The target was proteasome assembly chaperone 3 from Auxenochlorella protothecoides.

Target sequence: MGDGPESFPVRSRSLKISIQSEPADVFVSRYTDRVLVVISQLASFGTVLSTQREQVLGRGSTFKVDTLLGDRANPMPELCARQLAQSAADAGCDLPLLICLGLRPSAATLAGMRELLDAVAQHNIW

Starting nanobody, numbered sequentially along the chain: EVQLVESGGGLVQAGGSLRLSCAASGRILRSYDMGWFRQAPGKERTFVARIRSSDGSTYYADSVKGRFTISRDNAKNTVYLQMNSLKPEDTAIYYCAAVAQYGDRLIVFYWGQGTQVTVSS

Modelled complex:
């Protein structure tokens, strides 16, 4: 939700989606140097990740994903972050992302990630 | 909902060619790497080819390098596998897949239904 005419923030959006039959709140806010993405089913930050495009000499481009907070042993959050970055780029947004995933255990699965990614694409949150 | 539908399979003689198509639905599909896998009778499903979503780079199993070519038409949301110089060993059900790489593993998000390719001697 943006402020009135004297607001500094860039475009932001809020919406509610469903992941594995549980509601999730989605908040996206674009800043000059990055986009903040919050996807929350719980009242916690959960896993916090950053992404940015990285050109690898002789191997093309890819997205570097860093887990800033949370369990690095679970591959699903990093996989999700990479796919979110690719989805943003496909929609014309190539800014780094800062991603907060406060997901229930059922959503931190391949099935949950599919639903999350499908919903993000359908709503074109970028 | 994402759906992957393969077509173009059939019976072909050794040395022949065949082109497989994978029509994809859903807006998100361009965000995935796309790949082809195959399953020979009595064997496990194995990797054949992959095209990366971020830059279009391609990767092939050693057994098909130089003979098979994966390509992608984003406007048609379709992935192709051109198979040349076919051998009886290429006989298998071929599956289209939407995948993502994590480390040195491919994680499969969606599988297609499969299309039969039979290469006769």
């Amino acid at each position: 939700m943006g402020d009135g005419p004297e607001s500094f923030p860039v475009r932001s959006r809020s919406l509610k989606i469903s992941i594995q039959s549980e509601p999730a709140d989605v908040f996206v806010s674009r800043y000059t140097d990055r986009v903040l993405v919050v996807i929350s089913q719980l009242a916690s930050f959960g896993t916090v990740l950053s992404t940015q495009r990285e050109q690898v000499l002789g191997r093309g481009s890819t997205f570097k994903v860093d887990t800033l907070l949370g369990d690095r042993a679970n591959p699903m959050p990093e996989l999700c972050a990479r796919q979110l970055a690719q989805s943003a780029a496909d929609a014309g947004c190539d800014l780094p992302l800062l991603i907060c995933l406060g997901l229930r255990p059922s959503a931190a699965t391949l099935a949950g990630m599919r639903e999350l990614l499908d919903a993000v694409a359908q709503h074109n949150i970028w | 909902e994402v759906q992957l539908v393969e077509s173009g399979g059939g019976l072909v003689q050794a040395g022949g060619s065949l082109r497989l198509s994978c029509a994809a639905s859903g807006r998100i599909l361009r965000s995935y790497d796309m790949g082809w896998f195959r399953q020979a009778p009595g064997k496990e499903r194995t990797f054949v080819a992959r095209i990366r979503s971020s830059d279009g780079s391609t990767y092939y199993a050693d057994s098909v390098k130089g003979r098979f070519t994966i390509s992608r038409d984003n406007a048609k949301n379709t992935v192709y596998l051109q198979m040349n110089s076919l051998k009886p060993e290429d006989t298998a059900i071929y599956y289209c897949a939407a995948v993502a790489q994590y480390g040195d593993r491919l994680i499969v998000f969606y599988w297609g239904q499969g299309t039969q390719v039979t290469v006769s001697s």

All structures and outcomes described here were computed, and none was confirmed by experiment.

## Mutant 1

Three nanobody mutations were combined: serine 53 to alanine in CDR2, and valine 108 to serine and phenylalanine 109 to valine in CDR3. Ser53 and Val108 had only grazed the target, whereas Phe109 lay against its Leu79, Leu110, Met113, Arg114 and Leu117. Predicted binding was greatly reduced, and the starting design remained the current lead. No reliable pose emerged. Shrinking residue 109 plausibly cost hydrophobic packing, but the mutations could not be separated.

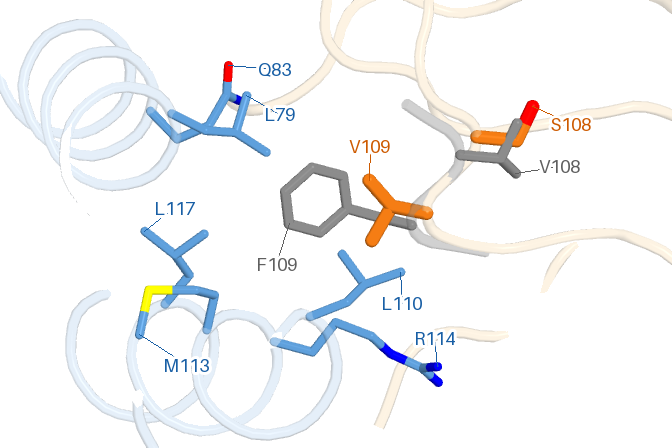
Phenylalanine 109 to valine and valine 108 to serine, overlaid on the earlier pose near target Leu79, Leu110 and Leu117, with old side chains gray, new ones orange and target residues blue. Here and below, any dashes link polar atoms that lie close in one sampled model; the description keeps to bonds found in a majority of the models.

## Mutant 2

Serine 31 to isoleucine altered a CDR1 residue that touched target Ser87 and hydrogen-bonded through its backbone to Gln83. Predicted affinity rose, making this the current lead. Ile31 kept these contacts, while nanobody Tyr32 gained packing on target Leu117 and nanobody Arg30 a backbone hydrogen bond to target Gln86. The larger side chain may have seated the loop better.

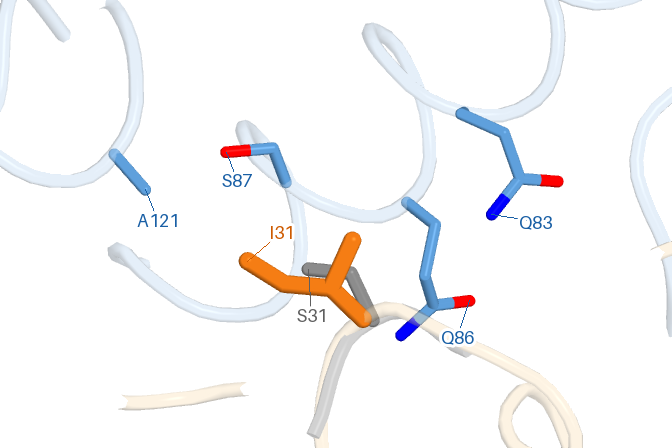
Serine 31 to isoleucine, with target Gln83, Gln86 and Ser87.

## Mutant 3

Serine 53, then resting on target Gln86, was changed to arginine. The calculation favored the mutation, and it was carried forward. Arg53 formed a salt bridge with target Asp90, while nanobody Arg27 moved from Asp90 to target Asp118. Giving each acid its own positive partner probably explained the gain.

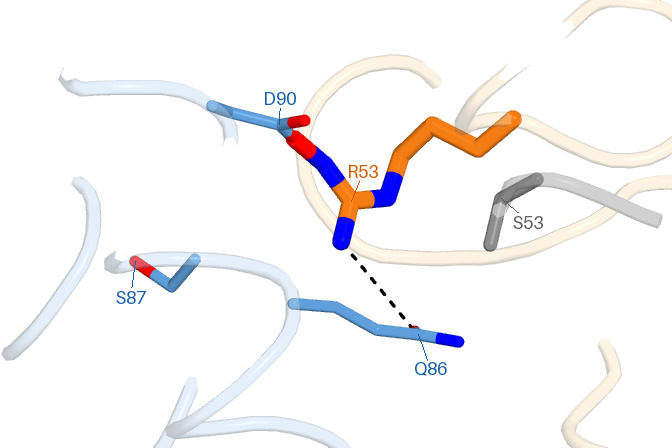
Serine 53 to arginine, with target Gln86 and Asp90.

## Mutant 4

Arginine 27 to asparagine replaced the CDR1 residue that paired with target Asp118 and lay along Ala121 and Gln122. Predicted affinity fell, and Arg27 was retained. Asn27 still touched Ala121 and hydrogen-bonded to Asp118, apparently an incomplete substitute for the charge pair.

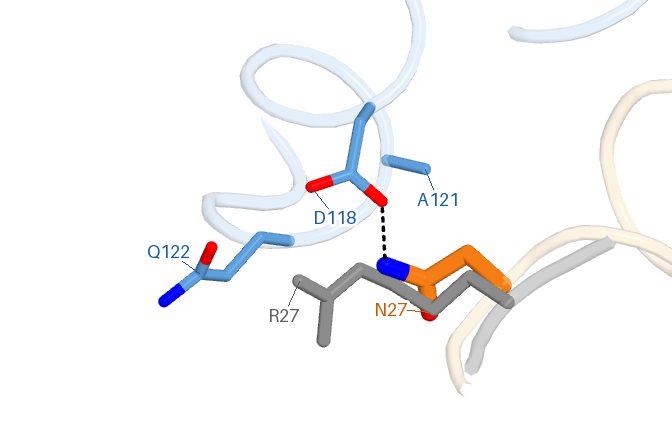
Arginine 27 to asparagine, with target Asp118, Ala121 and Gln122.

## Mutant 5

Glutamine 101 in CDR3, which brushed target Leu79 and Arg82, was changed to glutamate. Predicted binding was essentially unchanged, and the mutation was not adopted. Glu101 formed a salt bridge with target Arg59, but nanobody Arg52 now also lay near Arg59, and repulsion may have offset the benefit.

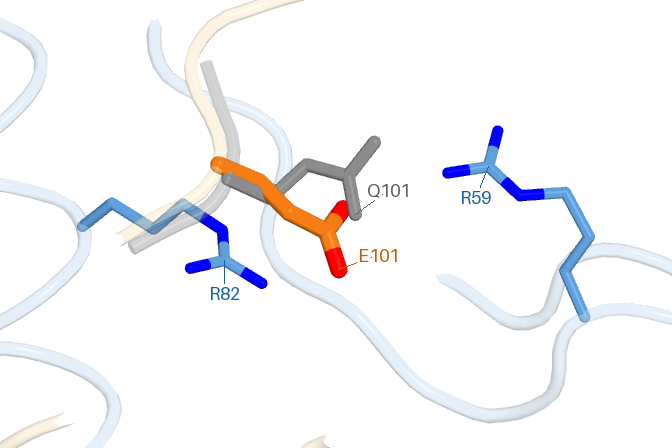
Glutamine 101 to glutamate, with target Arg59 and Arg82.

## Mutant 6

Valine 108 to phenylalanine enlarged a residue in marginal contact with target Leu110. The calculation strongly disfavored it, and the current lead stood. Phe108 made the same faint contact, so the interface offered no explanation; the ring may have disturbed the shape of CDR3.

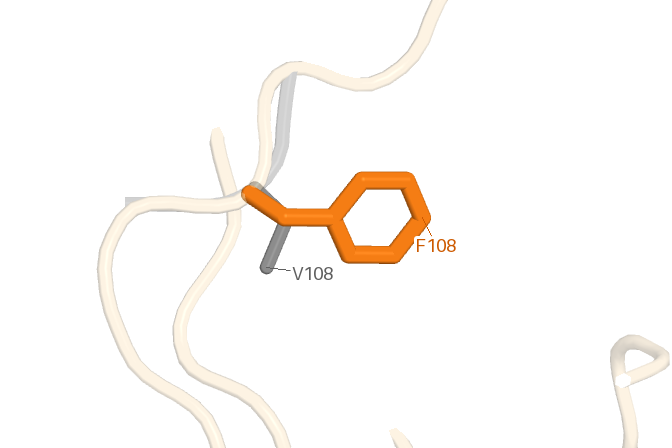
Valine 108 to phenylalanine, with no target residue near enough to draw.

## Mutant 7

Arginine 53, the partner of target Asp90, was changed to threonine. Predicted binding was reduced, so Arg53 stayed. Thr53 only packed against target Gln86, suggesting that a short, neutral side chain could not replace the salt bridge.

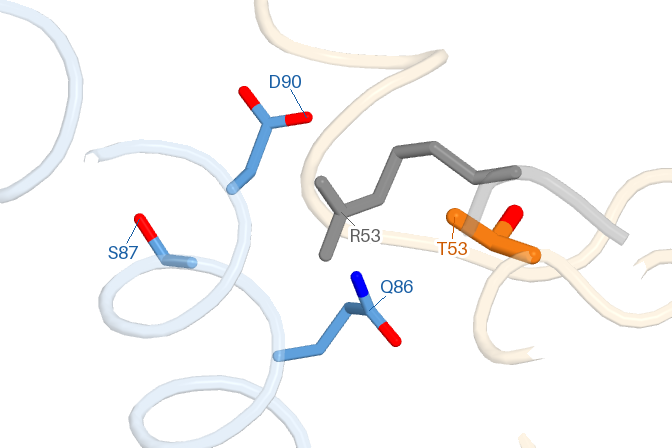
Arginine 53 to threonine, with target Gln86 and Asp90.

## Mutant 8

Phenylalanine 109 to leucine altered the residue packed against target Leu79, Leu110 and Leu117. Predicted affinity fell sharply, and the mutant was set aside. Leu109 kept a backbone hydrogen bond to target Arg114 and touched Leu110 and Met113, but no longer Leu79 or Leu117. Its branched shape may have fitted this hydrophobic patch poorly.

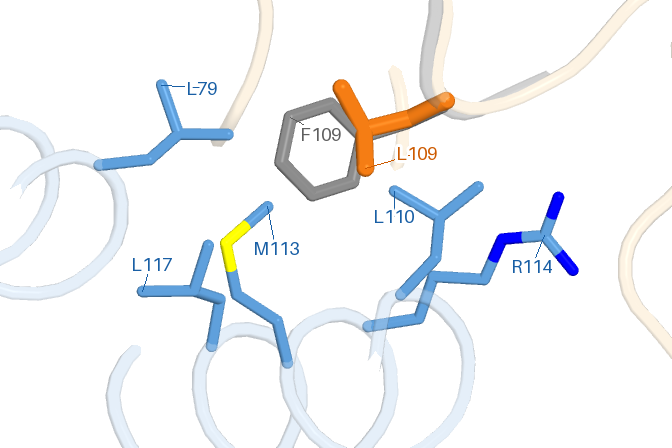
Phenylalanine 109 to leucine, with target Leu79, Leu110, Met113 and Leu117.

## Mutant 9

Tyrosine 102 in CDR3, which rested on target Pro75 and hydrogen-bonded to Glu78, was changed to arginine. This was predicted to be highly damaging and was not kept. Arg102 still touched Pro75 but made no bond to Glu78. A positive charge may have been unwelcome in the neighborhood of target Arg82.

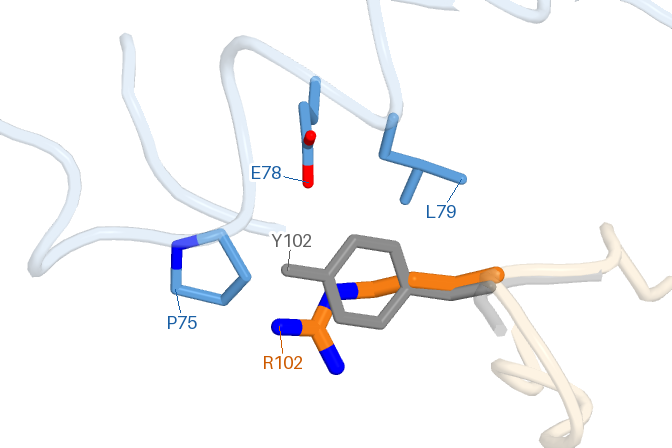
Tyrosine 102 to arginine, with target Pro75, Glu78 and Leu79.

## Mutant 10

Tyrosine 102 to asparagine replaced the same partner of target Pro75 and Glu78. Predicted binding was improved, and the mutant became the current lead. Asn102 packed on target Leu79 and hydrogen-bonded to Arg82. The Glu78 bond was thus dispensable, and a compact, neutral amide seemed to suit this helix better.

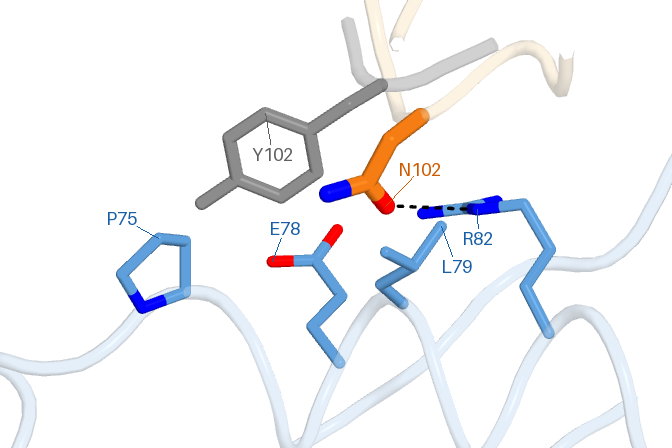
Tyrosine 102 to asparagine, with target Glu78, Leu79 and Arg82.

## Mutant 11

Arginine 27 to valine, glutamine 101 to leucine and phenylalanine 109 to aspartate were made together. The old residues contacted target Asp118, Arg59 and the hydrophobic patch, respectively. Predicted affinity fell steeply, and none was retained. The model gave no dependable pose. Losing a salt bridge and placing a charge against leucines were both plausible causes, though neither was isolated.

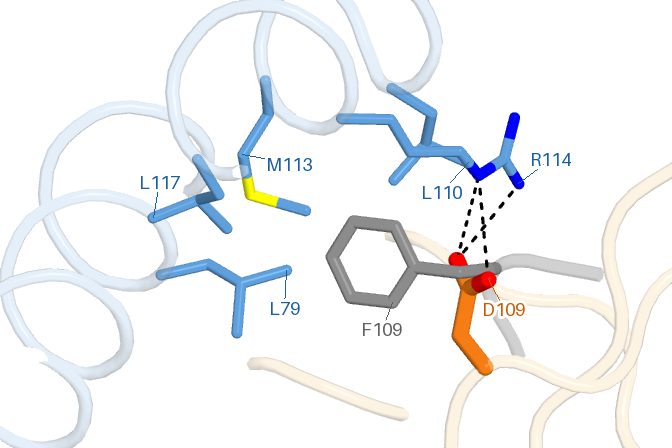
Phenylalanine 109 to aspartate, with target Leu79, Leu110 and Leu117.

## Mutant 12

Arginine 53 to glutamine exchanged the partner of target Asp90 for an amide. The calculation strongly disfavored this, leaving the current lead in place. Gln53 hydrogen-bonded to target Gln86 instead, and other contacts lapsed, including that of nanobody Asn102 with target Leu79. As with threonine, the missing charge was the likely cause.

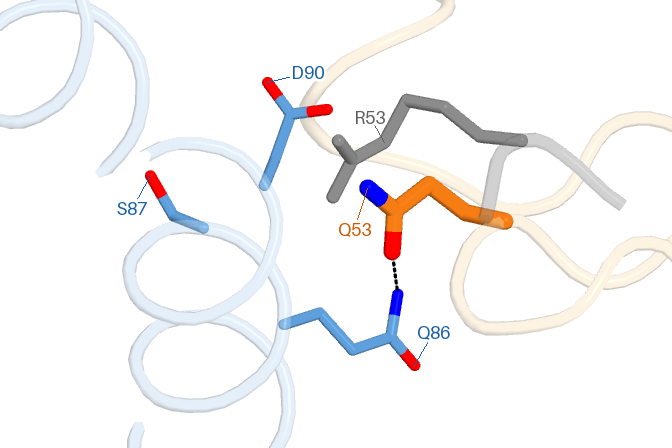
Arginine 53 to glutamine, with target Gln86 and Asp90.

## Mutant 13

Phenylalanine 109, still against target Leu79, Leu110 and Leu117, was changed to methionine. The mutation was predicted to be tolerated, with no clear gain, and the current lead was kept. Met109 touched target Leu110 and Met113, while nanobody Ile107 and Tyr32 covered Leu79 and Leu117. Leucine at 109 had made the same direct contacts, so these did not explain the difference; methionine's flexibility may have helped.

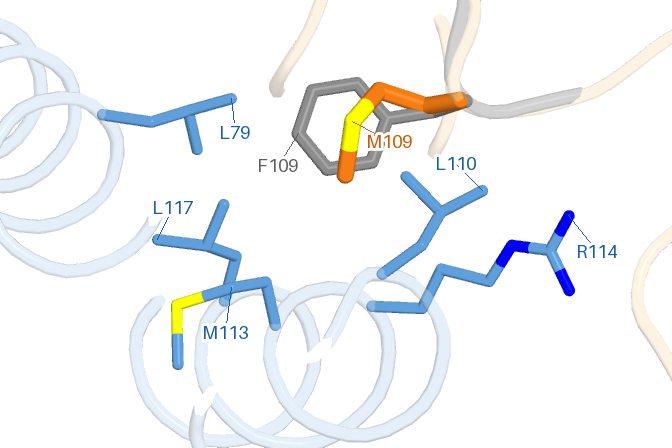
Phenylalanine 109 to methionine, with target Leu79, Leu110, Met113 and Leu117.

## Mutant 14

Arginine 27 to leucine altered the residue contacting target Asp118, Ala121 and Gln122. Predicted binding was greatly reduced, and arginine was retained. Leu27 packed against the same residues but could offer Asp118 neither a charge nor a hydrogen bond, which may explain a larger loss than with asparagine.

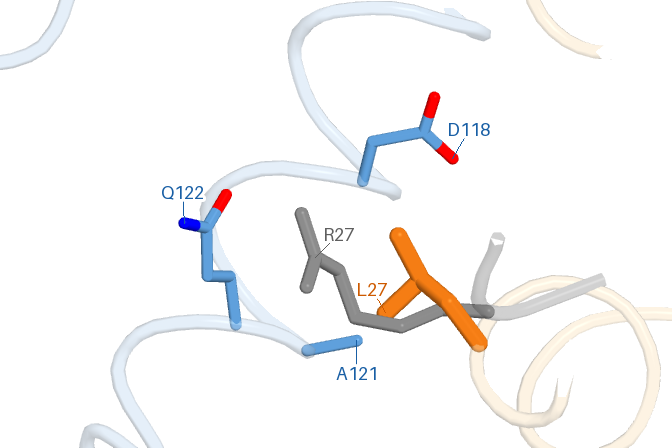
Arginine 27 to leucine, with target Asp118, Ala121 and Gln122.

## Mutant 15

Arginine 30 to serine was combined with glutamine 101 to glutamate and phenylalanine 109 to methionine. Arg30 hydrogen-bonded to the backbone of target Ala121, Gln101 rested on target Arg59, and Phe109 covered the hydrophobic patch. The combination was predicted to be advantageous and became the current lead.

Ser30 made no stable contact and Glu101 only faint ones, but Met109 now reached target Leu79 as well as Leu110 and Met113. Nanobody Asn102 gained a hydrogen bond to the backbone of target Pro75. The mutations at 101 and 109 had each been neutral alone and Ser30 was never tested singly, so none could be credited individually.

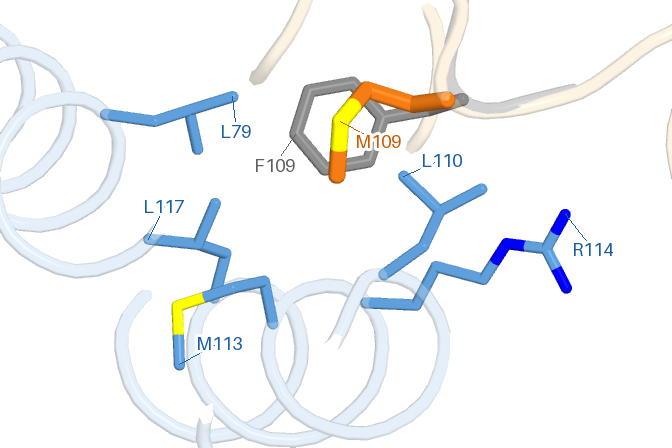
Phenylalanine 109 to methionine, with target Leu79, Leu110, Met113 and Arg114.

## Mutant 16

Tyrosine 110 in CDR3, which lay against target Arg114, was changed to arginine. Predicted affinity fell, and the tyrosine stayed. Arg110 kept the packing but brought like charges together, the probable source of the penalty.

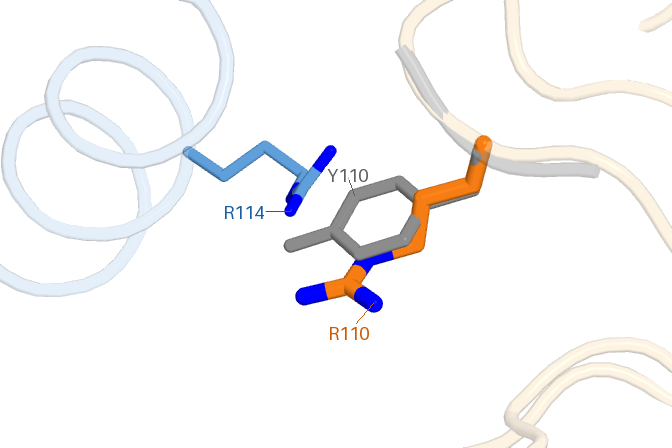
Tyrosine 110 to arginine, with target Arg114.

## Mutant 17

Isoleucine 31 to valine, arginine 52 to lysine and arginine 53 to glutamate were introduced together. Ile31 packed on target Leu117 and Ala121, Arg52 hydrogen-bonded to the backbone of target Arg59 and Ser61, and Arg53 paired with target Asp90. The set was predicted to be severely damaging and was discarded. Val31 had only a backbone hydrogen bond to target Gln83, Lys52 held no lasting contact, and Glu53 faced the like charge of Asp90. Any of these could have contributed.

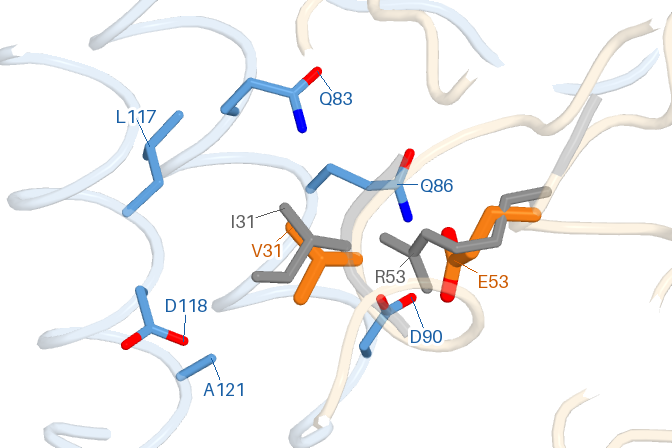
Isoleucine 31 to valine and arginine 53 to glutamate, with target Gln83, Asp90, Leu117 and Ala121.

## Mutant 18

Valine 108, still at the fringe of target Leu110, was changed to leucine. The calculation disfavored it, and valine was kept. Contacts again gave no explanation, although the milder penalty than with phenylalanine suggested a limit on size.

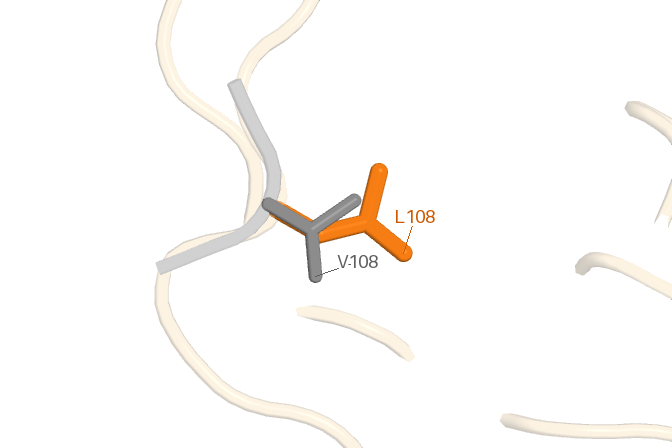
Valine 108 to leucine, with no target residue near enough to draw.

## Final design

Mutant 15 was the best design overall, with a confidently modelled interface and predicted binding greatly improved over the start. It carried the new residues Ser30, Ile31, Arg53, Glu101, Asn102 and Met109.

Final sequence: EVQLVESGGGLVQAGGSLRLSCAASGRILSIYDMGWFRQAPGKERTFVARIRRSDGSTYYADSVKGRFTISRDNAKNTVYLQMNSLKPEDTAIYYCAAVAENGDRLIVMYWGQGTQVTVSS

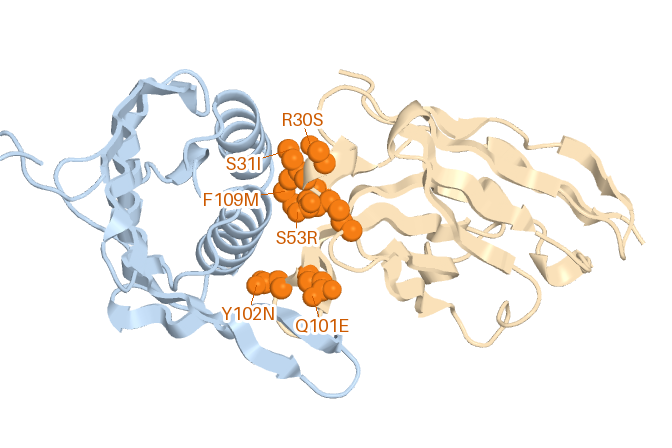
The final complex, with the target pale blue, the nanobody pale orange and the mutated side chains as orange spheres.

## What the predictions favored

The predictions favored a hydrophobic core supported by charge pairs. Nanobody residue 109 suited methionine or phenylalanine against target Leu79 and Leu110, with Ile107, Ile31 and Tyr32 extending the packing over target Leu79, Leu117 and Ala121. Arginines at nanobody positions 27 and 53 were preferred opposite target Asp118 and Asp90. Asparagine was best at 102, hydrogen-bonding to target Arg82 and the Pro75 backbone. Nanobody Arg52 held the backbone of the target strand at Arg59 and Ser61, though it was never varied alone.

The calculation disfavored neutral replacements for Arg27 or Arg53, leucine at 109, and arginine at 102 or 110, near the target's own arginines. It also disfavored enlarging nanobody Val108, even though that residue scarcely met the target.